# A nanobody against the helices and loops of an ankyrin repeat protein

This site posed a problem of mixed chemistry. Acidic side chains and arginines lay beside aliphatic groups and glycine-containing loops, so a binder had to cover nonpolar surface without stranding charges or backbone groups away from water. The target was an ankyrin repeat domain-containing protein from Actinomycetes, possibly just one domain of it, and the binder was a nanobody (VHH).

Target sequence: MSDDDLRKLRAQAADGDQDAVDQLVELAGERGDFDELRRLADEGSSDAVDVLVELAGERGDKDELRRLAEAGSSDAADVLAELEDSE

Starting nanobody: QVQLVETGGGLVQAGGSLRLSCATSGFTSNLFIAGWYRQAPGKERELVASINNAGTTNYADSVKGRFTISRDNAKNTISLEMNSLKPDDTAVYYCNIRRYSGDDSDNWGQGTQVTVSS

A model of the two together, with the target as the first chain:
């Protein structure tokens, strides 16, 4: 994807285009771009939260999972509990 | 633009009740922890109660059993029901919202005064 294509996609997402948001989440997930995923989650994307939980779980990133769980992600709480049980 | 507006403060006799309300606007996600804090003159601001998006609550020991925090995401409102009020509860009460990313640690309202007379 070109830089110009990415710029257009972000502009569409900022306008509330859900397909654009979904594509941004997919790209950020493929690239492991936590900064982008966090921004998308704070902008209301539940898919971004799902991807954050998945990636943090795969990496064993308990601090990320704890922040998500403290804010109220039950999936993050479940994944964090699984990681803590396997220690 | 993020805004937090506290209402419901006032003067009440010891043993009485008040309900504080925090109207929130400018947030696009419900993934945050919301809290009520209080600050009496000459003291540091202290957490009174918090509630997250899953409904999980925490309370200061001094208010357990007397105060109830609640959250209505559809109405963008965080509430604190205060029962069995004591003079020691006298303070300015502040609403705070913190998103999980930590970027909004300074989201505070202007505060509402609660005064409990003996």
């Amino acid at each position: 994807m070109s830089d110009d294509d990415l710029r257009k996609l972000r502009a569409q997402a900022a306008d509330g285009d859900q397909d654009a948001v979904d594509q941004l989440v997919e790209l950020a997930g493929e690239r492991g771009d936590f900064d982008e995923l966090r921004r998308l989650a704070d902008e209301g994307s539940s898919d971004a939260v799902d991807v954050l939980v998945e990636l943090a779980g795969e990496r064993g990133d308990k601090d990320e999972l704890r922040r998500l769980a403290e804010a109220g992600s039950s999936d993050a709480a479940d994944v964090l509990a699984e990681l803590e049980d396997s220690e | 633009q993020v805004q937090l507006v506290e209402t419901g403060g006032g003067l009440v006799q010891a043993g009485g009740s008040l309900r504080l309300s925090c109207a929130t606007s400018g947030f696009t996600s419900n993934l945050f922890i919301a809290g009520w804090y209080r600050q009496a003159p000459g003291k540091e601001r202290e957490l009174v109660a918090s509630i997250n998006n899953a409904g999980t609550t925490n309370y200061a020991d001094s208010v357990k059993g007397r105060f109830t925090i609640s959250r209505d995401n559809a109405k963008n409102t965080i509430s604190l029901e205060m029962n069995s009020l004591k003079p020691d509860d006298t303070a300015v009460y502040y609403c705070n919202i913190r998103r999980y990313s930590g970027d909004d640690s300074d989201n505070w309202g202007q505060g509402t005064q609660v005064t409990v007379s003996s």

All structures and outcomes were computed rather than measured, with each effect read from a comparison of predicted interfaces. Residues were numbered sequentially along each chain, not by an antibody scheme.

At the start, the binder's CDR1 loop reached from target D42 and E43 to V49 and the stretch from A71 to S73. CDR2 lay along target E70 to G72, and CDR3 met the helices carrying target R38 and L68. Each mutant was made from, and compared with, the best design so far, called the reference.

## CDR1 and CDR2 at the helix ends

The first mutation was T to V at position 28 in CDR1, where threonine hydrogen-bonded to the backbone of target D42 and E43 and rested against E43. The mutant ranked worse and could not be placed reliably on the target. Valine is about the size of threonine, so the likely cost was a wholly nonpolar group beside an acidic helix end.

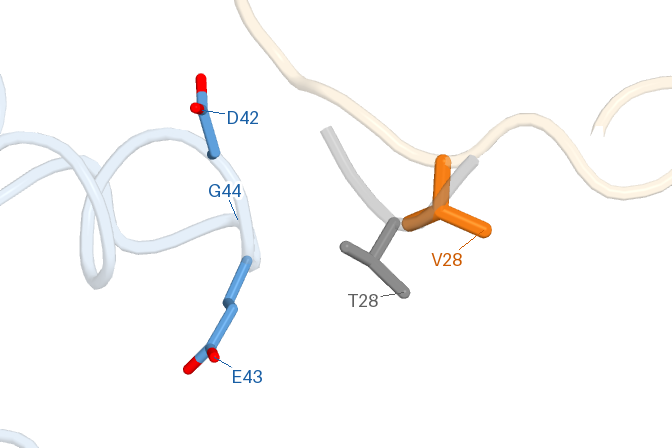
T to V at binder position 28 near target D42, E43 and G44, with the old side chain gray, the new one orange and target residues blue. In every panel, a dashed line is a polar contact in that particular model; the text counts only contacts that most of the models share.

In CDR2, N to Y at position 52 replaced an asparagine that hydrogen-bonded to the backbone of target E70 and lay against E70, A71 and G72. This was predicted to weaken binding. No dependable arrangement emerged, but a bulky ring probably could not reproduce the short amide's approach to the backbone.

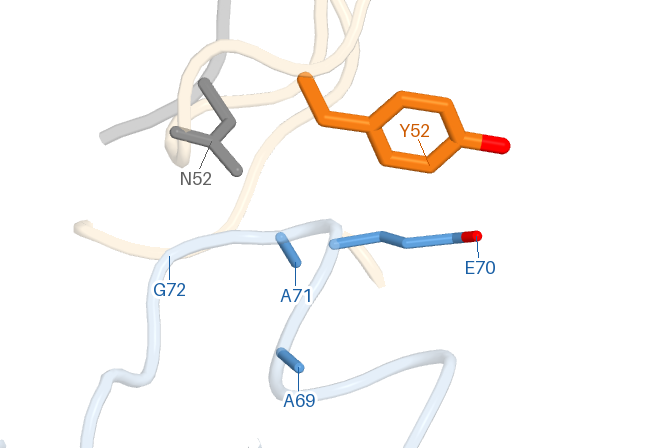
N to Y at binder position 52, with target A69 through G72.

Next came N to D at position 53, whose asparagine touched target G72 and shared a backbone-to-backbone hydrogen bond with A71. The mutant was expected to be a weaker binder, and its placement was uncertain. Aspartate could in principle make the same backbone bond, which suggested that negative charge near target E70 was the difficulty.

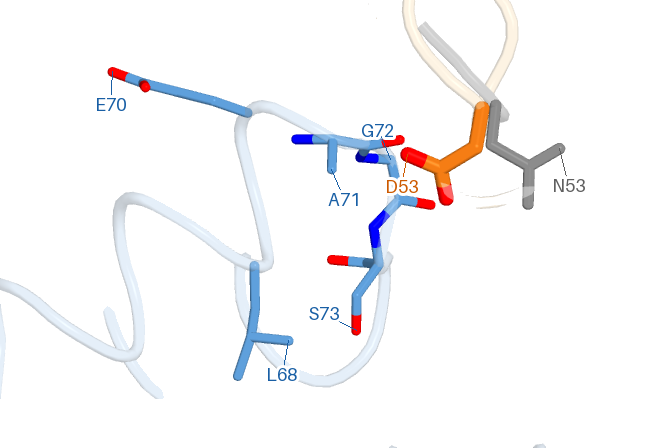
N to D at binder position 53, overlaid on the reference's pose, with target L68 and E70 through S73.

Back in CDR1, S to K at position 29 changed a serine that sat against target D42. The mutation was predicted to be harmful. The complex was too uncertain to show whether lysine reached the aspartate; possibly there was too little room for a long side chain, whatever its charge.

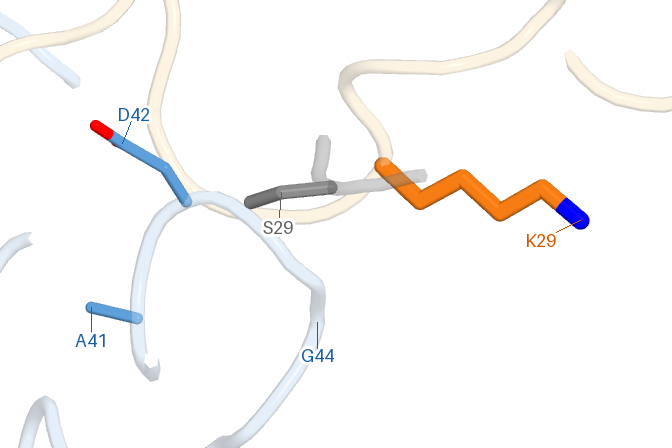
S to K at binder position 29, beside target A41, D42 and G44.

With the starting design still the reference, T to K at position 28 replaced the threonine bonded to the backbone of target D42 and E43. This mutant ranked better and became the reference. K28 gave up those hydrogen bonds but lay along target E43 and formed a salt bridge with it. Elsewhere, binder N52 lost its packing against target E70, as did binder R99 against target D42. The charge pair apparently outweighed these losses.

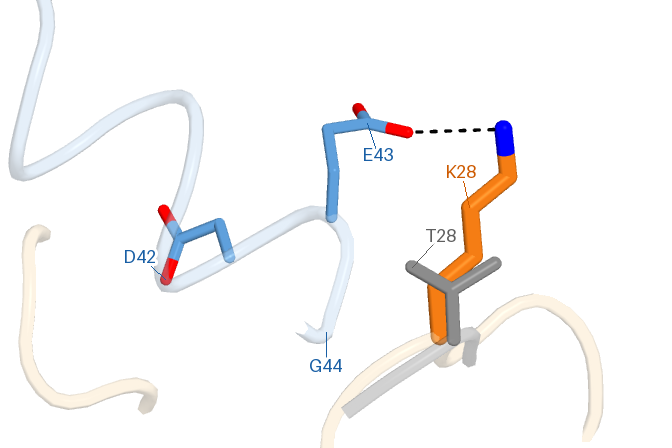
T to K at binder position 28, with target D42, E43 and G44.

## Around target D42 and the neighbouring helical face

In CDR3, S to T at position 101 added a methyl group to a serine that touched target R38 and hydrogen-bonded to D42. The change was predicted to be harmless but no improvement, so serine stayed. Threonine kept both interactions and also pressed against D42, an extra contact that seemed to be worth little.

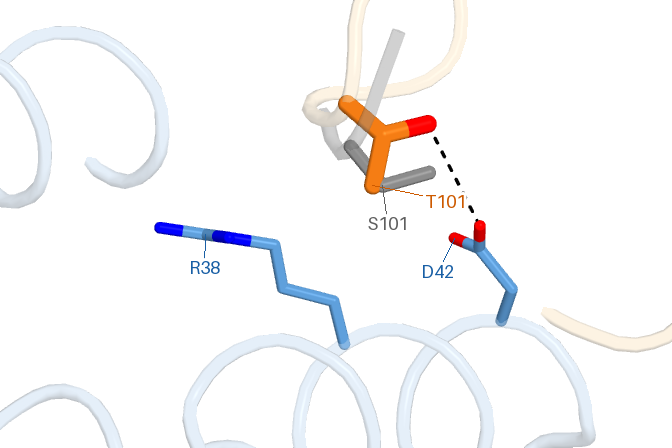
S to T at binder position 101, with target R38 and D42.

The serine resting on target D42 was changed again, by S to V at position 29. Predicted binding weakened, and no trustworthy geometry was obtained. Since lysine and valine differ so much in chemistry, a shared explanation was that this spot preferred something small and polar.

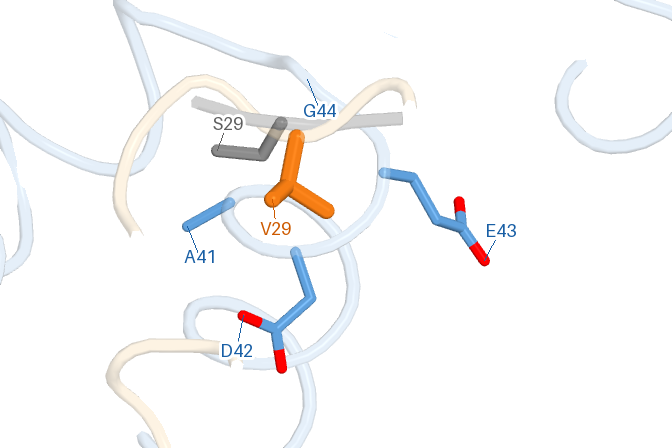
S to V at binder position 29, with target A41 through G44.

Y to F at position 100 removed the hydroxyl from a CDR3 tyrosine that contacted target R38, L52, E64, R67 and L68 and hydrogen-bonded to E64. The mutation was predicted to strengthen binding and was carried forward with K28. Phenylalanine lost the E64 interactions, kept the others and added target A41. A surface built from leucines, alanine and the carbon stems of arginines plausibly suited a fully nonpolar group, and the hydroxyl's bond may not have repaid its removal from water.

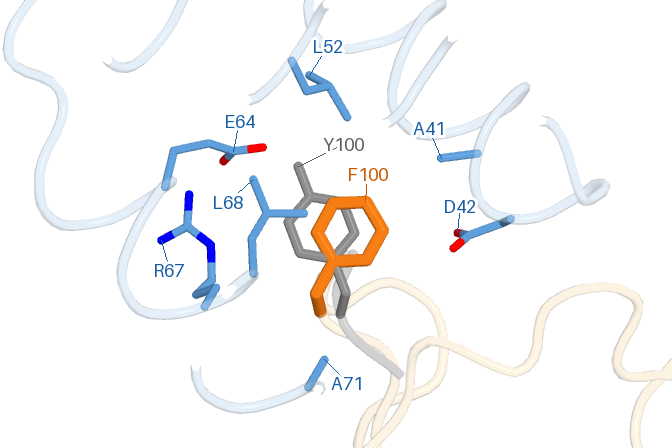
Y to F at binder position 100, among target residues including A41, L52, E64, R67 and L68.

K to W at position 28 exchanged the lysine paired with target E43 for a large aromatic residue. The mutant ranked far worse, with no reliable binding mode. Tryptophan could not form the salt bridge and, like valine, probably offered too little polarity for this acidic edge.

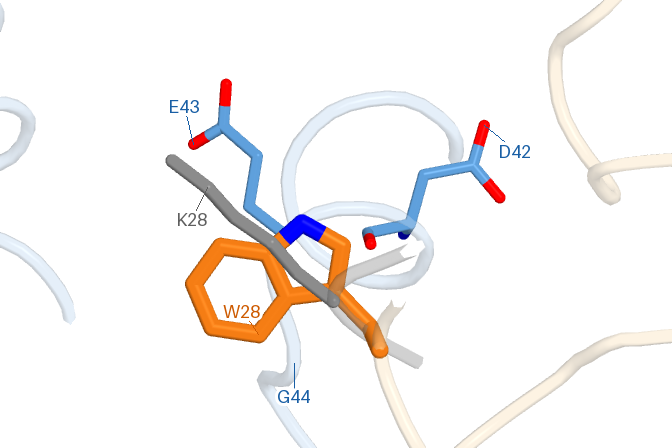
K to W at binder position 28, near target D42, E43 and G44.

## The surface around target A71 and the interface rim

I to V at position 33 trimmed a CDR1 residue that only grazed target E70 and A71. This was predicted to be helpful, and the reference now carried K28, V33 and F100. Valine made the same marginal contacts, so they did not explain the gain.

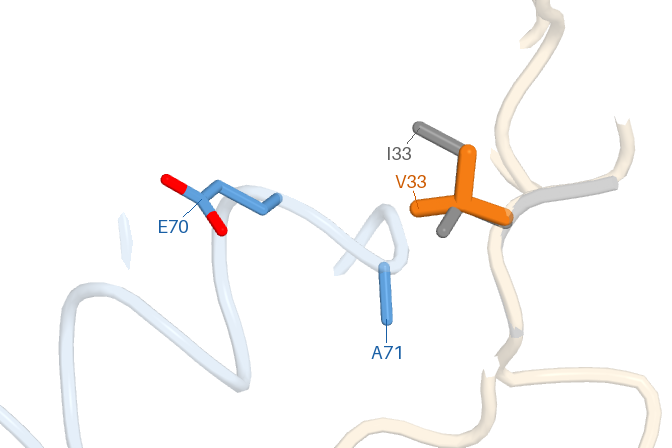
I to V at binder position 33, with target E70 and A71.

L to V at position 31 shortened the CDR1 leucine that nestled against target V49, A71, G72 and S73. A much weaker binder was expected. Of those partners, valine retained only V49. Binder V33 and F100 gained contact with target A71, and the F100 backbone bonded to target D42, but F100 lost target L52 and R67. The shorter side chain seemingly could not span its patch, and the interface shifted around it.

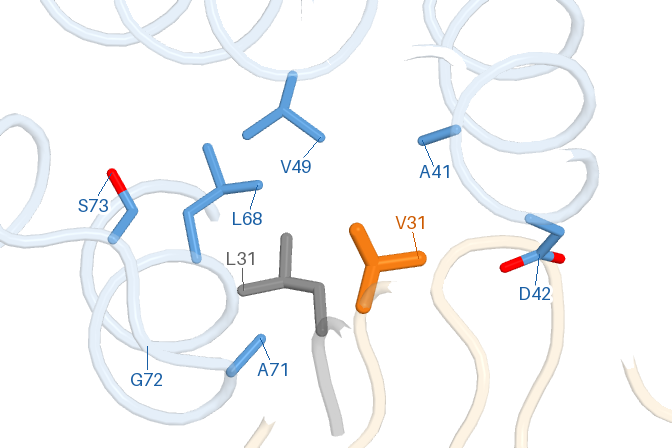
L to V at binder position 31, with target residues including V49, A71, G72 and S73.

In CDR3, R to Y at position 99 replaced an arginine that scarcely reached target D42. Binding was predicted to weaken greatly. Tyrosine was just as peripheral, leaving no explanation in the direct contacts. The arginine may have supplied longer-range attraction to the acidic target or supported the shape of its own loop.

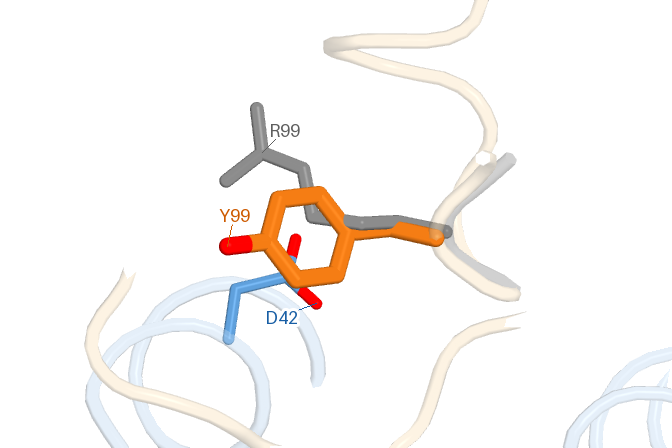
R to Y at binder position 99, beside target D42.

L to F at position 31 put a ring where leucine met target V49, A71, G72 and S73. The result ranked far worse. Phenylalanine kept all those partners and added target L68, while binder S29 gained a hydrogen bond to the backbone of target A41 and binder F100 lost its contact with A41. Perhaps the ring crowded F100, which also leaned on target L68. Touching more residues did not ensure a better predicted fit.

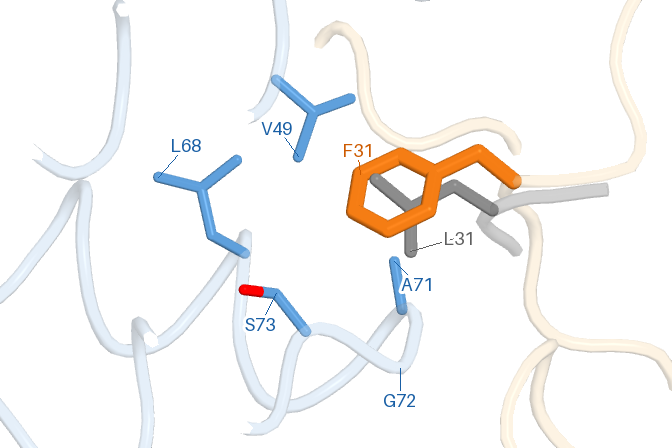
L to F at binder position 31, with target V49, L68, A71, G72 and S73.

N to L at position 52 substituted a hydrocarbon of similar shape for the amide that bonded to the backbone of target E70 and touched A71 and G72. It was predicted to be very harmful, and the nanobody's position was left unresolved. Leucine's side chain cannot hydrogen-bond, which pointed to that polar link as the likely loss.

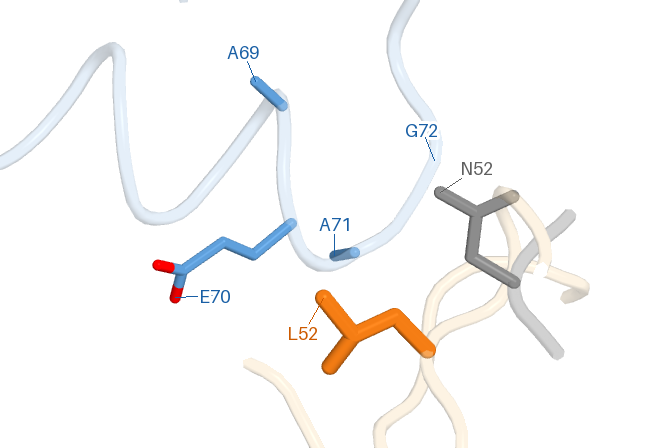
N to L at binder position 52, near target A69 through G72.

N to Q at position 52 lengthened the same asparagine, bonded to target E70, by one methylene. This mutant was expected to bind much more weakly. Glutamine touched E70 but lost the backbone bond and the contacts with A71 and G72. Binder F32 gained a backbone-to-backbone bond with target A71, and binder V33 and R99 met target E70 and D42, respectively. However, binder S29 left target D42, and binder L31 left target V49 and S73. Taken with tyrosine and leucine, this implied that the position needed both asparagine's polarity and its short reach.

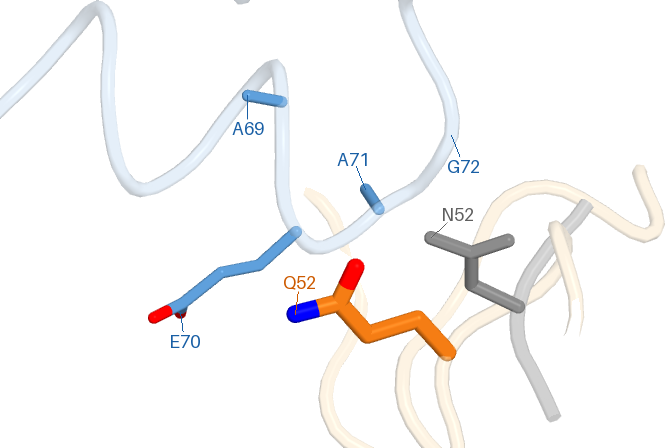
N to Q at binder position 52, with target A69 through G72.

R to N at position 99 placed a small neutral amide where arginine skimmed target D42. The mutant ranked far below the reference. Asparagine also hardly met D42, and neighbouring binder F100 lost contact with target R67. Both replacements at this position removed a positive charge and a long flexible chain, so either electrostatics or loop support could have been responsible.

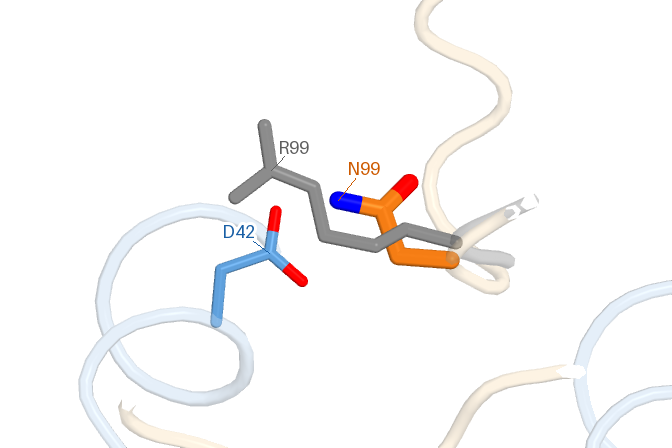
R to N at binder position 99, beside target D42.

In CDR1, F to Q at position 32 replaced a phenylalanine with only a glancing contact to target A71. A large loss of binding was predicted, without a credible docked arrangement. So slight a contact could hardly account for this; the ring may instead have braced CDR1 and positioned binder L31.

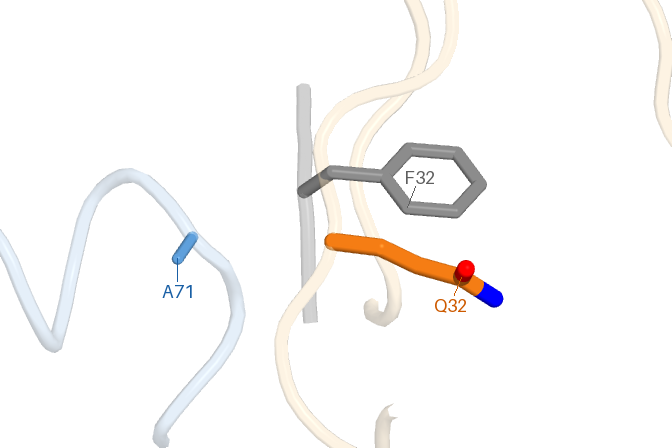
F to Q at binder position 32, with target A71.

L to Q at position 31 introduced a polar side chain where leucine covered target V49 and A71 through S73. The mutation was predicted to weaken binding sharply. Glutamine left that patch for target G44. Binder S29 lost target D42 and binder F100 lost target L52 and R67, although binder V33 gained target A71, and binder R99 and the F100 backbone engaged target D42. The amide was probably a poor match for the nonpolar patch, and with the valine and phenylalanine results this suggested a need for both hydrophobicity and leucine's shape.

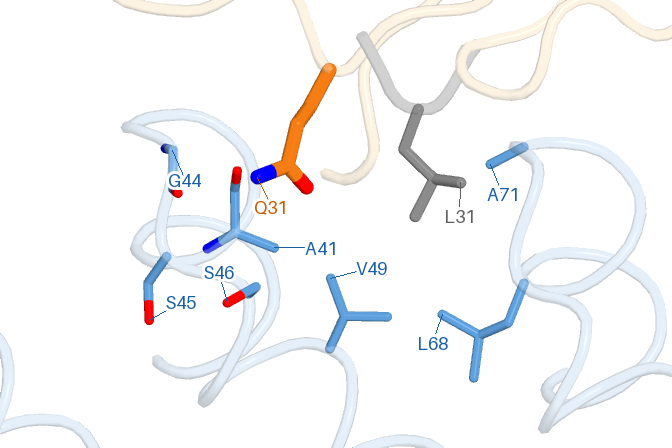
L to Q at binder position 31, with target residues including G44, V49, L68 and A71.

## CDR3 against the helix bearing target R38

A double mutant combined F to L at position 100 with S to E at position 101. The phenylalanine had contacted target R38, A41, L52, R67 and L68, while the serine touched R38 and hydrogen-bonded to D42. The pair ranked better and became the reference. L100 kept only target R38 and L68, E101 lay against target R38 and R39, and both new residues hydrogen-bonded through their backbones to target D42. Binder R99 also regained its packing against D42. The backbone bonds and the nearby target arginines may have offset the repulsion between E101 and D42, but neither mutation was tried alone, so neither could take the credit.

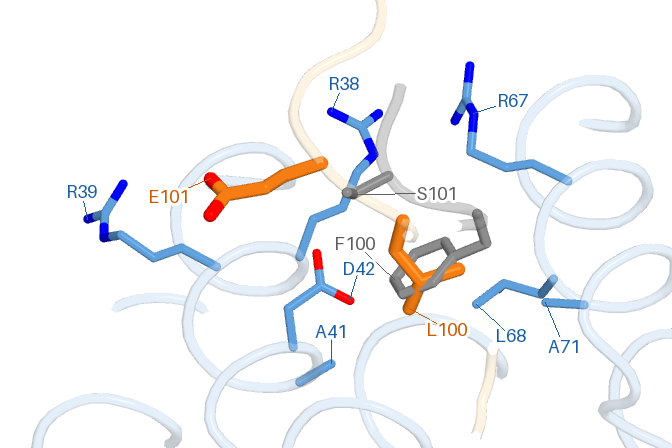
F to L at binder position 100 and S to E at position 101, with target residues including R38, R39, D42 and L68.

## The interface as a whole

That mutant was the best design overall. It carried K28, V33, L100 and E101, ranked far better than the start, and had a confidently predicted interface that also included a salt bridge from binder R98 to target E70.

Final nanobody: QVQLVETGGGLVQAGGSLRLSCATSGFKSNLFVAGWYRQAPGKERELVASINNAGTTNYADSVKGRFTISRDNAKNTISLEMNSLKPDDTAVYYCNIRRLEGDDSDNWGQGTQVTVSS

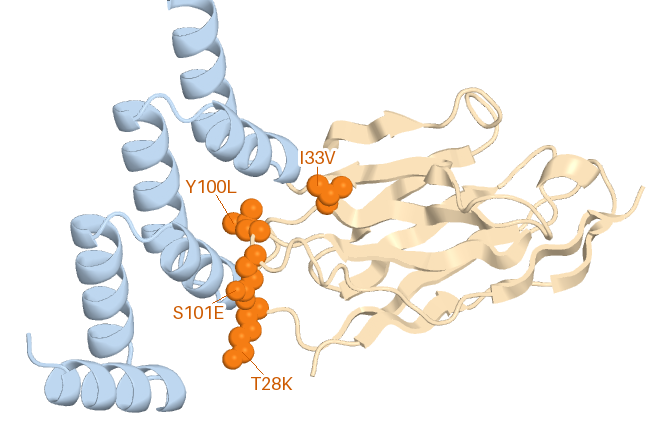
The whole final complex, with the target pale blue, the binder pale orange and side chains that differ from the start as orange spheres.

The predictions favored a binder that covered the nonpolar surface through positions 31 and 100 and held the helix ends with short polar links. Position 31 preferred leucine to smaller, aromatic or polar alternatives. Position 100 favored a nonpolar side chain, with phenylalanine ahead of tyrosine and the best result coming from leucine paired with glutamate at 101. In CDR2, asparagine was favored at both 52 and 53, along the backbone of target E70 and A71.

At the rim, the predictions favored lysine at binder position 28 facing target E43, a small serine at 29, and valine over isoleucine at 33. They argued against hydrophobic residues at 28, larger ones at 29, a longer or nonpolar side chain at 52, and negative charge at 53. They also favored keeping binder F32 and R99, whose replacement was costly even when they scarcely touched the target.